The target is TusC, a sulfurtransferase complex subunit from Pseudomonadota: MSTANTSAVTGSKPGQTAKTTVILFSQPPYDGQSSREAIDVMLSFAAYGQRVQPVFTGNGVFQLVKHQNPAKIGAKSPIKILSAPGLYGIEKVHIDRDSLLARGLTARDIFIDYDEVATSEISTLIHHADQVLIY

The starting design is a 65-residue minibinder: PYILLRPIEFLEEIYEYMDEKYKELKEYIKENGDDDEDSKELLEEFRRMMRTFKRFFERVLRQNQ

This is the structural model for those sequences.
């Protein structure tokens, strides 16, 4: 219920409260259709005043890796929107620490600002979320 | 796999809200700028996002069946 006062005029039906959604990105970038949908769903929830926490885990971390061919990535990567500042209602990206370590990735490999989190923190987020989507 | 959003009104409300905002954006562009390429692209991206959300919404409804 972060900015609920500002979102009090959201036009939602009476009696509804803001929801918190965790969206887990677990697929490698080769599954671009799922990533595109996940981003659009996240943006729709945030536009409606919901709080959204994107989390990258497993092979999903490869979606955030810097690429040597920026023109190709810029044309086709829906994930790049998450690097924009000021996406109201969308929390700072979380990346599973163990997933990065298992794949030999460090902060210099990632193109977005993020919070590195333990797997137990991800479990806690999932437990407390109103909704969880896994892509 | 997805966790289902149970109130159908919730998903419908999000879609209706986005449709309302799309119409507002379209009117704003009409009143404040000619139909240039950047404005047309913005409207098209918004409609694409709405189509993707509707597809997601319909998939959630099927999982409830």
């Amino acid at each position: 219920m972060s900015t609920a006062n500002t979102s009090a005029v959201t036009g939602s039906k009476p009696g509804q409260t803001a929801k918190t959604t965790v969206i887990l990105f677990s697929q490698p970038p080769y599954d671009g259709q799922s990533s595109r949908e996940a981003i659009d769903v996240m943006l729709s929830f945030a536009a409606y005043g919901q709080r959204v926490q994107p989390v990258f885990t497993g092979n999903g971390v490869f979606q955030l890796v810097k690429h040597q061919n920026p023109a190709k990535i810029g044309a086709k990567s829906p994930i790049k929107i998450l690097s924009a500042p000021g996406l109201y209602g969308i929390e700072k990206v979380h990346i599973d620490r163990d997933s990065l370590l298992a794949r030999g990735l460090t902060a210099r490999d990632i193109f977005i600002d993020y919070d590195e989190v333990a797997t137990s923190e991800i479990s806690t987020l999932i437990h407390h979320a109103d909704q969880v989507l896994i892509y | 796999p997805y966790i289902l959003l149970r109130p159908i009104e919730f998903l419908e409300e999000i879609y209706e809200y986005m449709d309302e905002k799309y119409k507002e954006l379209k009117e704003y562009i009409k009143e404040n700028g000619d139909d240039d390429e950047d404005s047309k692209e913005l409207l098209e991206e918004f409609r694409r996002m709405m189509r993707t959300f509707k597809r997601f919404f319909e998939r959630v409804l099927r999982q409830n069946q």

The site spans a target helix and a nearby strand. The helix offers a largely nonpolar face, made of V41, S44, F45 and Y48, with acidic E37 and D40 at one end. The strand contributes Q131 through Y135. The binder lays its two helices against the target helix and its N-terminal loop along the strand.

All structures and binding outcomes here are computed, and none has been measured. Each trial mutates the parent sequence, meaning the best binder so far, so every mutation names a binder residue.

## Trial 1: The loop and first helix

Consider L4A, L5F, F10L and Y17F. Beforehand, L4 has no steady contact, L5 meets target Q131, F10 spans target K19, Y48, Q50 and Q131, and Y17 rests on target Y48. Predicted affinity is raised, and all four mutations are kept.

A4 forms a backbone hydrogen bond with target V132, F5 also reaches target A129 and D130, and F17 adds target A47. L10 retains target Y48 and Q50. Closer engagement of the strand may help, though no mutation can be credited individually.

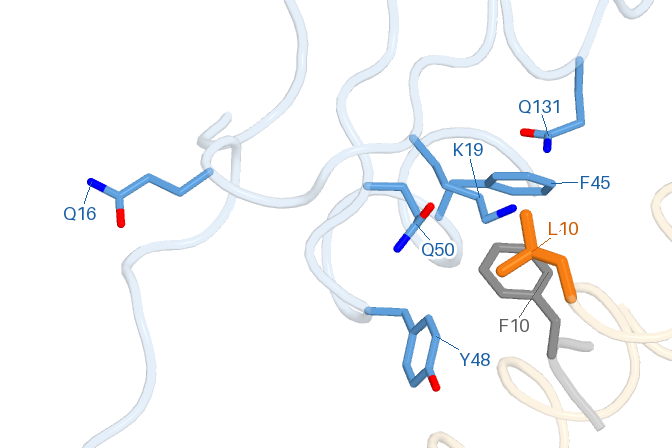
F10L near target K19, Y48, Q50 and Q131, with the old side chain gray, the new one orange and target residues blue. Each close-up shows one of several predicted models, with close polar atoms joined by dashes; the description keeps to bonds found in a majority of the models.

## Trial 2: Positions 18 and 44

M18L changes a residue lying against target S44, and E44R one with no steady contact. Versus the parent sequence, the pair is predicted to bind better and is carried forward.

L18 still meets target S44, and binder R44 finds no lasting partner, so the contacts do not explain the gain.

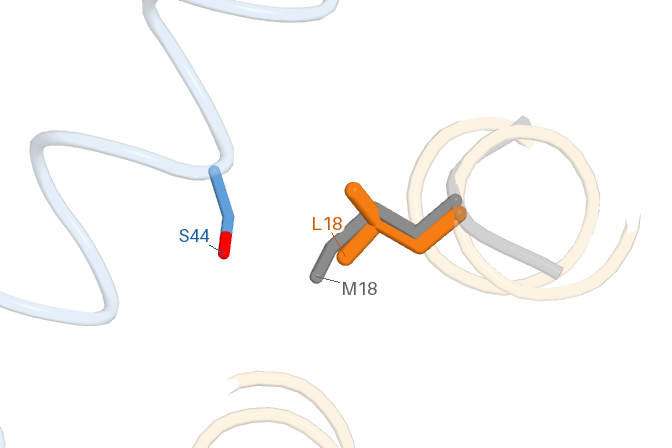
M18L beside target S44.

## Trial 3: Nonpolar residues of both helices

L11Q, F17L, L18N and F53K come together. L11 touches target F45, F17 target A47 and Y48, L18 target S44, and F53 target V41, S44 and F45. Modelled binding falls far behind that of the parent sequence, which stays.

The variant cannot be placed reliably on the target. Burying polar or charged groups, such as the lysine's, probably strips them of water without providing partners in return.

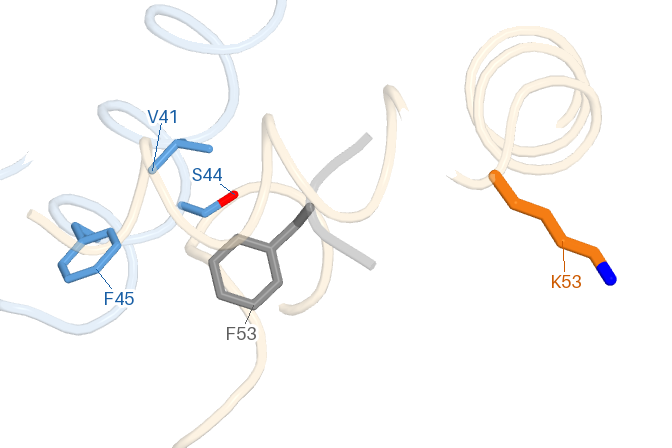
F53K laid onto the parent's pose, with target V41, S44 and F45.

## Trial 4: Positions 4 and 10

Take A4R and L10M, where A4 grazes target V132 and L10 sits against target Y48. Relative to the parent sequence, computed affinity is lowered, and neither is kept.

R4 hydrogen-bonds to the backbone of target I126 and V132. M10 meets target F45, Q50 and Q131 instead of Y48, which also loses its packing with binder E13. Uncovering that tyrosine may outweigh the new bonds.

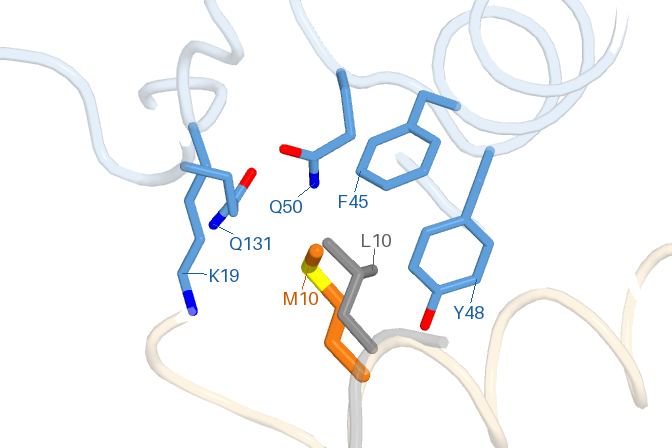
L10M among target F45, Y48, Q50 and Q131.

## Trial 5: Position 56

F56Y adds a hydroxyl to a ring nestled among target E37, V41 and L133. The variant is predicted to bind far worse than the parent sequence and is dropped.

No dependable bound structure emerges, and here a single mutation is responsible. The hydroxyl probably lacks either room or a hydrogen-bond partner between the target's helix and strand.

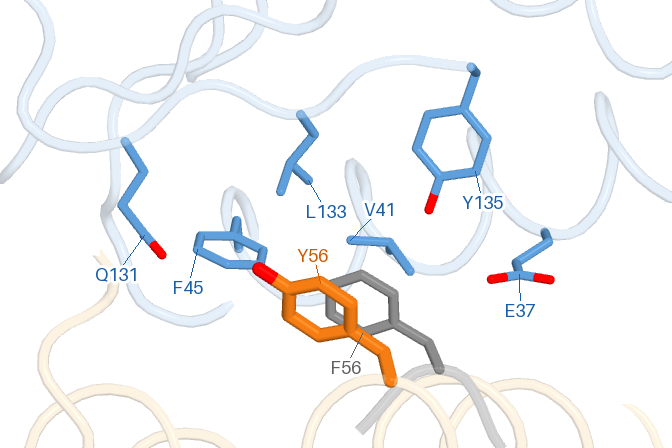
F56Y with target E37, V41, F45 and L133.

## Trial 6: Positions 1, 4, 10 and 48

This trial combines P1I, A4Y, L10V and R48S. P1 touches target Y135, A4 brushes target V132, and L10 meets target Y48. Binder R48 forms a salt bridge with target D40, close to the like charge of target R36. Computed binding trails that of the parent sequence by a wide margin, so the set is discarded.

I1 keeps its contact, Y4 engages target V132 and I134, and binder F5 gains target F45 and L133. However, V10 and S48 hardly reach the target. The lost packing and salt bridge plausibly cost more than the loop gains.

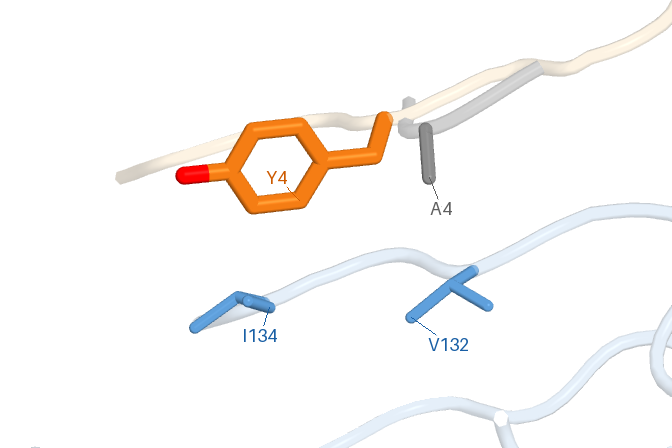
A4Y beside target V132 and I134.

## Trial 7: Positions 2 and 10

Consider Y2K and L10A, at residues resting on target I134 and Y48, respectively. Predicted affinity is sharply lowered, and the parent sequence stands.

K2 only skims target I134, and A10 has no steady contact. The binder shifts, its R6 gaining target Q131 while its F17 loses target A47. Removing two packing side chains together probably loosens the fit.

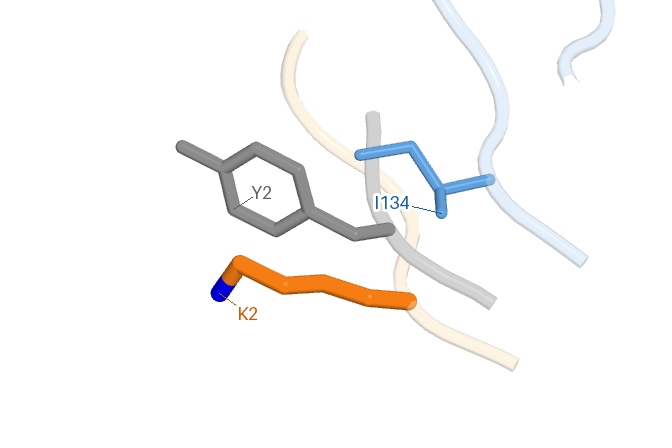
Y2K beside target I134.

## Trial 8: Positions 3, 7, 10 and 14

The mutations are I3V, P7R, L10Y and I14Q. I3 lies on target L133, P7 grazes target Q131, L10 meets target Y48, and I14 covers target S44, F45 and Y48. Versus the parent sequence, this variant is expected to bind far worse and is set aside.

Its placement is too uncertain to assign contacts. A bulky tyrosine and a long polar glutamine may fit poorly around target F45 and Y48.

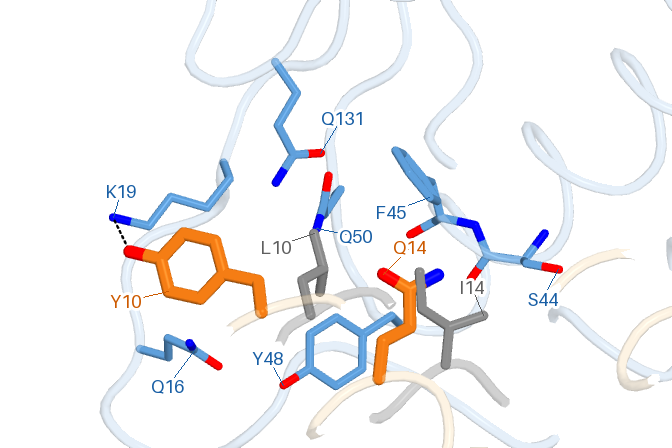
I14Q and L10Y near target S44, F45, Y48 and Q50.

## Trial 9: Position 7

P7N replaces a loop proline in marginal contact with target Q131. Predicted binding surpasses that of the parent sequence, and N7 is adopted.

N7 itself makes the same marginal contact, but binder F5 now reaches target F45 and L133. Proline restricts backbone geometry, so replacing it may let the neighbouring loop settle more closely.

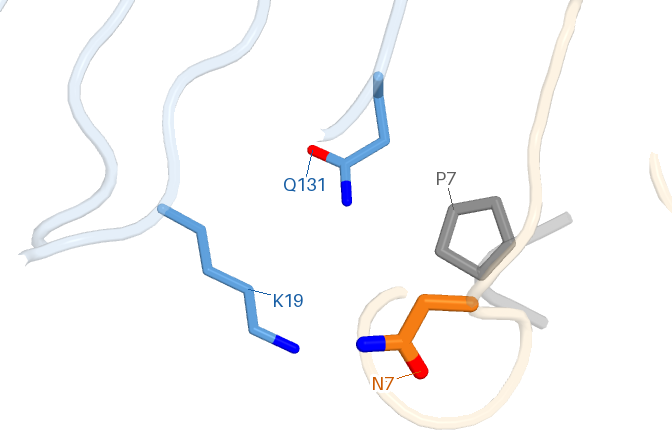
P7N near target K19 and Q131.

## Trial 10: Position 18

Take L18K, at the leucine covering target S44. Relative to the parent sequence, modelled affinity is lowered, so leucine stays.

K18 keeps that packing and adds a hydrogen bond to the serine. An extra bond need not be a net gain: partly removing a charged amine from water may cost more than the bond returns.

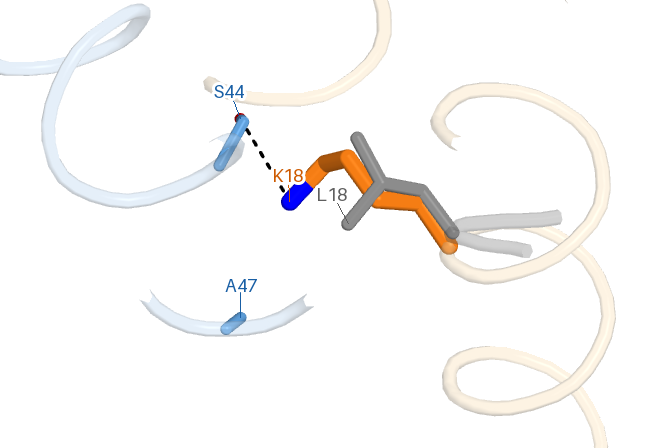
L18K beside target S44 and A47.

## Trial 11: Positions 17 and 48

F17W enlarges the ring on target A47 and Y48, while R48E reverses a charge that now only brushes target R36 and D40. The pair is predicted to bind worse than the parent sequence and is not kept.

Both new residues retain the old partners, but binder F5 loses target L133. That loss may contribute, though the contacts do not reveal which mutation matters.

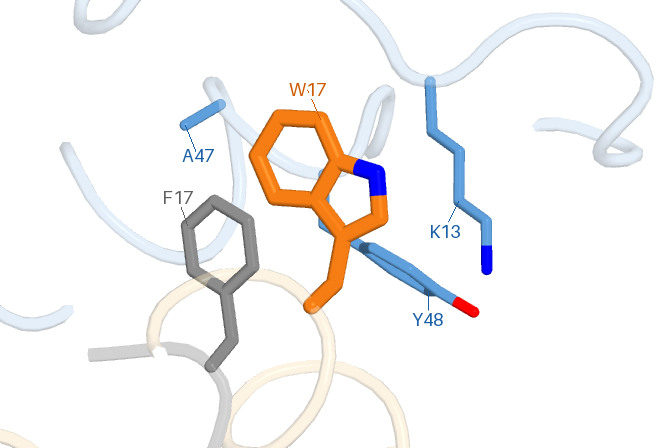
F17W with target K13, A47 and Y48.

## Trial 12: Positions 7, 10, 18 and 56

Here N7Y joins L10H, L18Y and F56N. N7 skims target Q131, L10 meets target Y48 and Q50, L18 covers target S44, and F56 sits among target E37, V41, F45 and L133. Computed binding lags far behind that of the parent sequence, which is retained.

No convincing bound arrangement is found. Losing the F56 ring is a plausible cause, given the result for F56Y, but the other mutations may contribute.

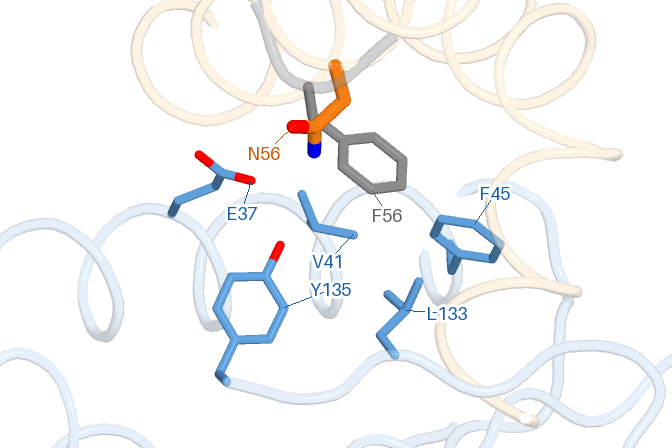
F56N laid onto the parent's pose, with target E37, V41, F45 and L133.

## Trial 13: Positions 2, 5, 17 and 48

Consider Y2M, F5H, F17V and R48N. Y2 has both packing and a backbone hydrogen bond with target I134, and F5 touches target F45, Q131 and L133. F17 covers target A47 and Y48, while R48 grazes target R36 and D40. Predicted affinity is greatly lowered, and none is kept.

The binder has no reliable placement. Replacing three large aromatic side chains probably removes too much nonpolar surface.

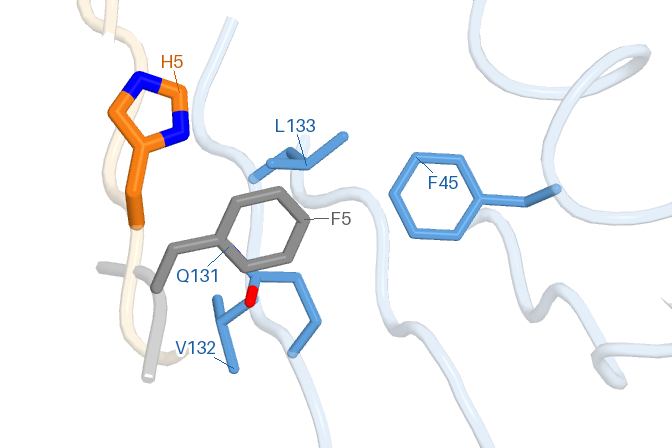
F5H near target F45, Q131, V132 and L133.

## Trial 14: Positions 18 and 59

L18I reshapes the side chain on target S44, and R59Q replaces the salt-bridge partner of target E37. Versus the parent sequence, the variant is predicted to bind far worse and is discarded.

I18 still meets target S44, but Q59 scarcely reaches target E37, and binder R48 now lies near the like-charged target R36. Poorer charge pairing is a likely reason, although isoleucine's lower helix propensity could also matter.

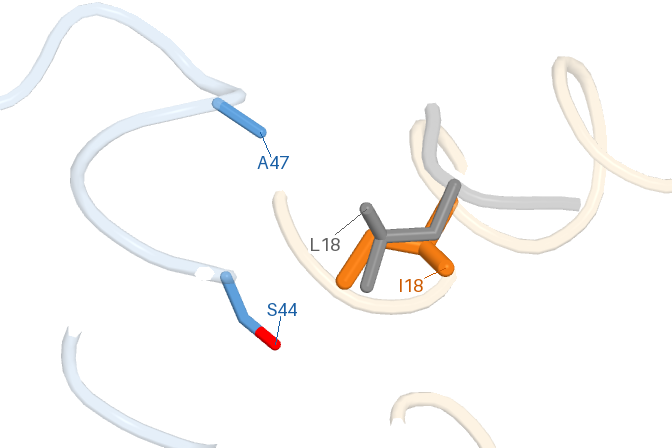
L18I beside target S44 and A47.

## Trial 15: Position 6

R6K exchanges positive side chains at a loop position without steady target contact. Modelled binding resembles that of the parent sequence, which remains unchanged.

K6 also finds no lasting partner, so the interface presumably has little way to distinguish the two.

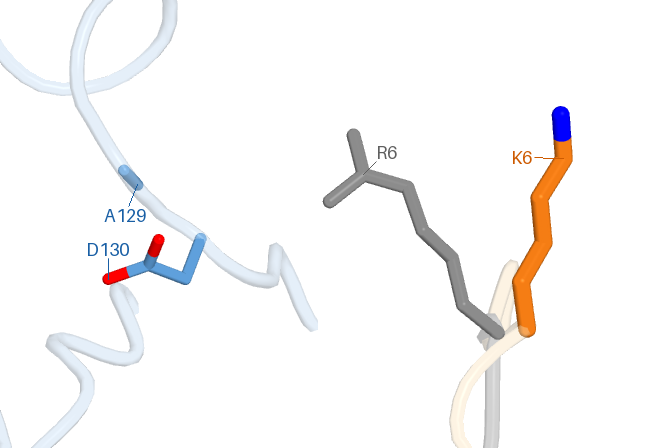
R6K near target A129 and D130.

## Trial 16: Positions 6 and 14

Take R6Y and I14T. R6 has no steady partner, whereas I14 lies on target S44, F45 and Y48. Relative to the parent sequence, predicted affinity is greatly raised, and both are carried forward.

Y6 settles on target L133, and T14 keeps the isoleucine's partners. The binder shifts, and its Y2 trades a backbone bond with target I134 for packing against target L24, I122 and I126. Binder P1 leaves target Y135, and binder F5 leaves target F45. The newly covered nonpolar patch may explain the gain, but neither mutation is tested alone.

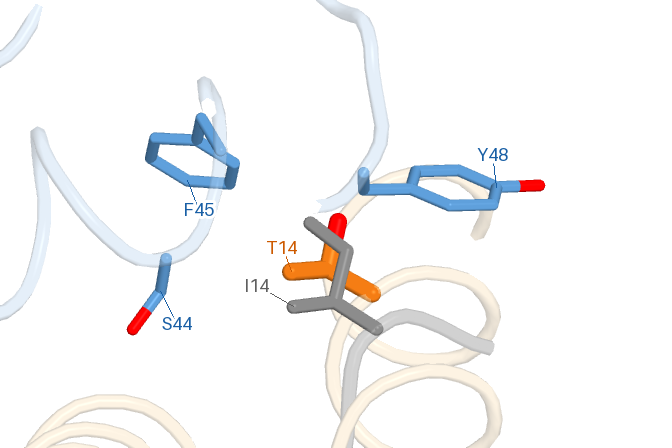
I14T against target S44, F45 and Y48.

## Trial 17: Position 17

F17M replaces the ring lying on target A47 and Y48. The variant is expected to bind far worse than the parent sequence, so phenylalanine stays.

M17 touches the same residues, so the identity of its partners does not explain the drop. A flat, rigid ring may fit against the target tyrosine better than a flexible chain does.

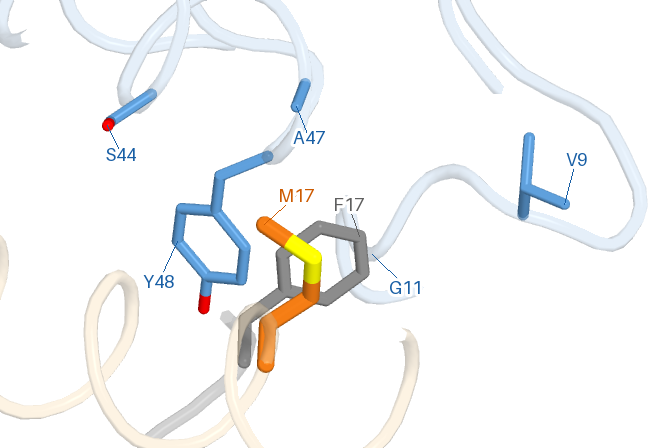
F17M near target S44, A47 and Y48.

## Trial 18: Positions 4 and 7

A4Y and N7I both alter the loop. A4 touches target I134, and N7 meets target Q131 through packing and a backbone hydrogen bond. Computed binding trails that of the parent sequence, and neither is adopted.

Y4 adds target V132, and I7 adds target K19 and D130. Binder P1, Y2 and I3 gain strand contacts, but Y2 leaves target L24, I122 and I126. That patch may be worth more than the added contacts.

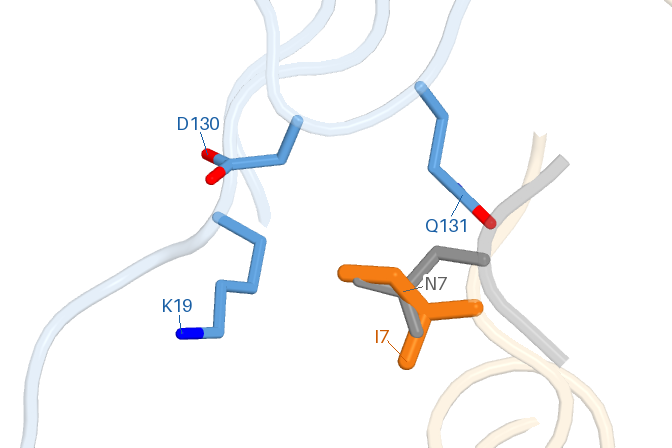
N7I with target K19, D130 and Q131.

## The resulting design

The best design comes from trial 16 and carries L4A, L5F, R6Y, P7N, F10L, I14T, Y17F, M18L and E44R. It is predicted to bind far better than the starting design, and its interface is modelled with confidence.

Its sequence is: PYIAFYNIELLEETYEFLDEKYKELKEYIKENGDDDEDSKELLREFRRMMRTFKRFFERVLRQNQ

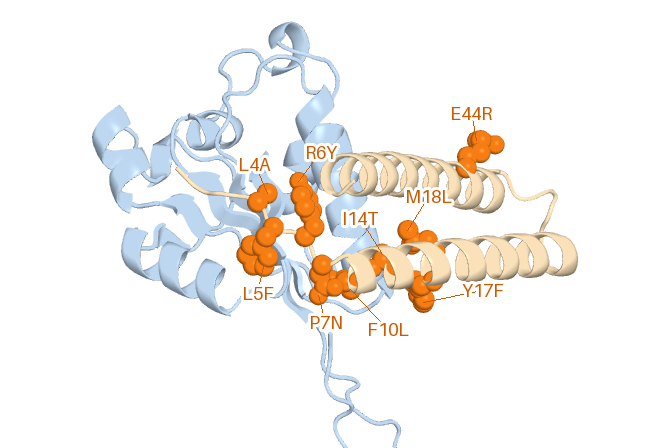
The final complex, with the target pale blue, the binder pale orange and side chains that differ from the start as orange spheres.

## What TusC wants from a binder

Along the target helix, the predictions favor phenylalanines at binder positions 17, 53 and 56, together covering target V41, F45, A47 and Y48, supported by leucines at 10, 11 and 18. The clearest evidence comes from single mutations, which argue against tyrosine at 56, methionine at 17 and lysine at 18. Position 14 accommodates a compact, branched isoleucine or threonine.

At the acidic end, the favored designs keep binder R48 by target D40 and binder R59 by target E37. Every variant replacing either has weaker predicted binding, though each also carries other mutations.

In the binder loop, the predictions favor aromatic residues at 2, 5 and 6, with alanine at 4 and asparagine rather than proline at 7. This arrangement follows the target strand and places binder Y2 on target L24, I122 and I126. They disfavor giving up that patch, or the packing on target Y48, in exchange for extra hydrogen bonds.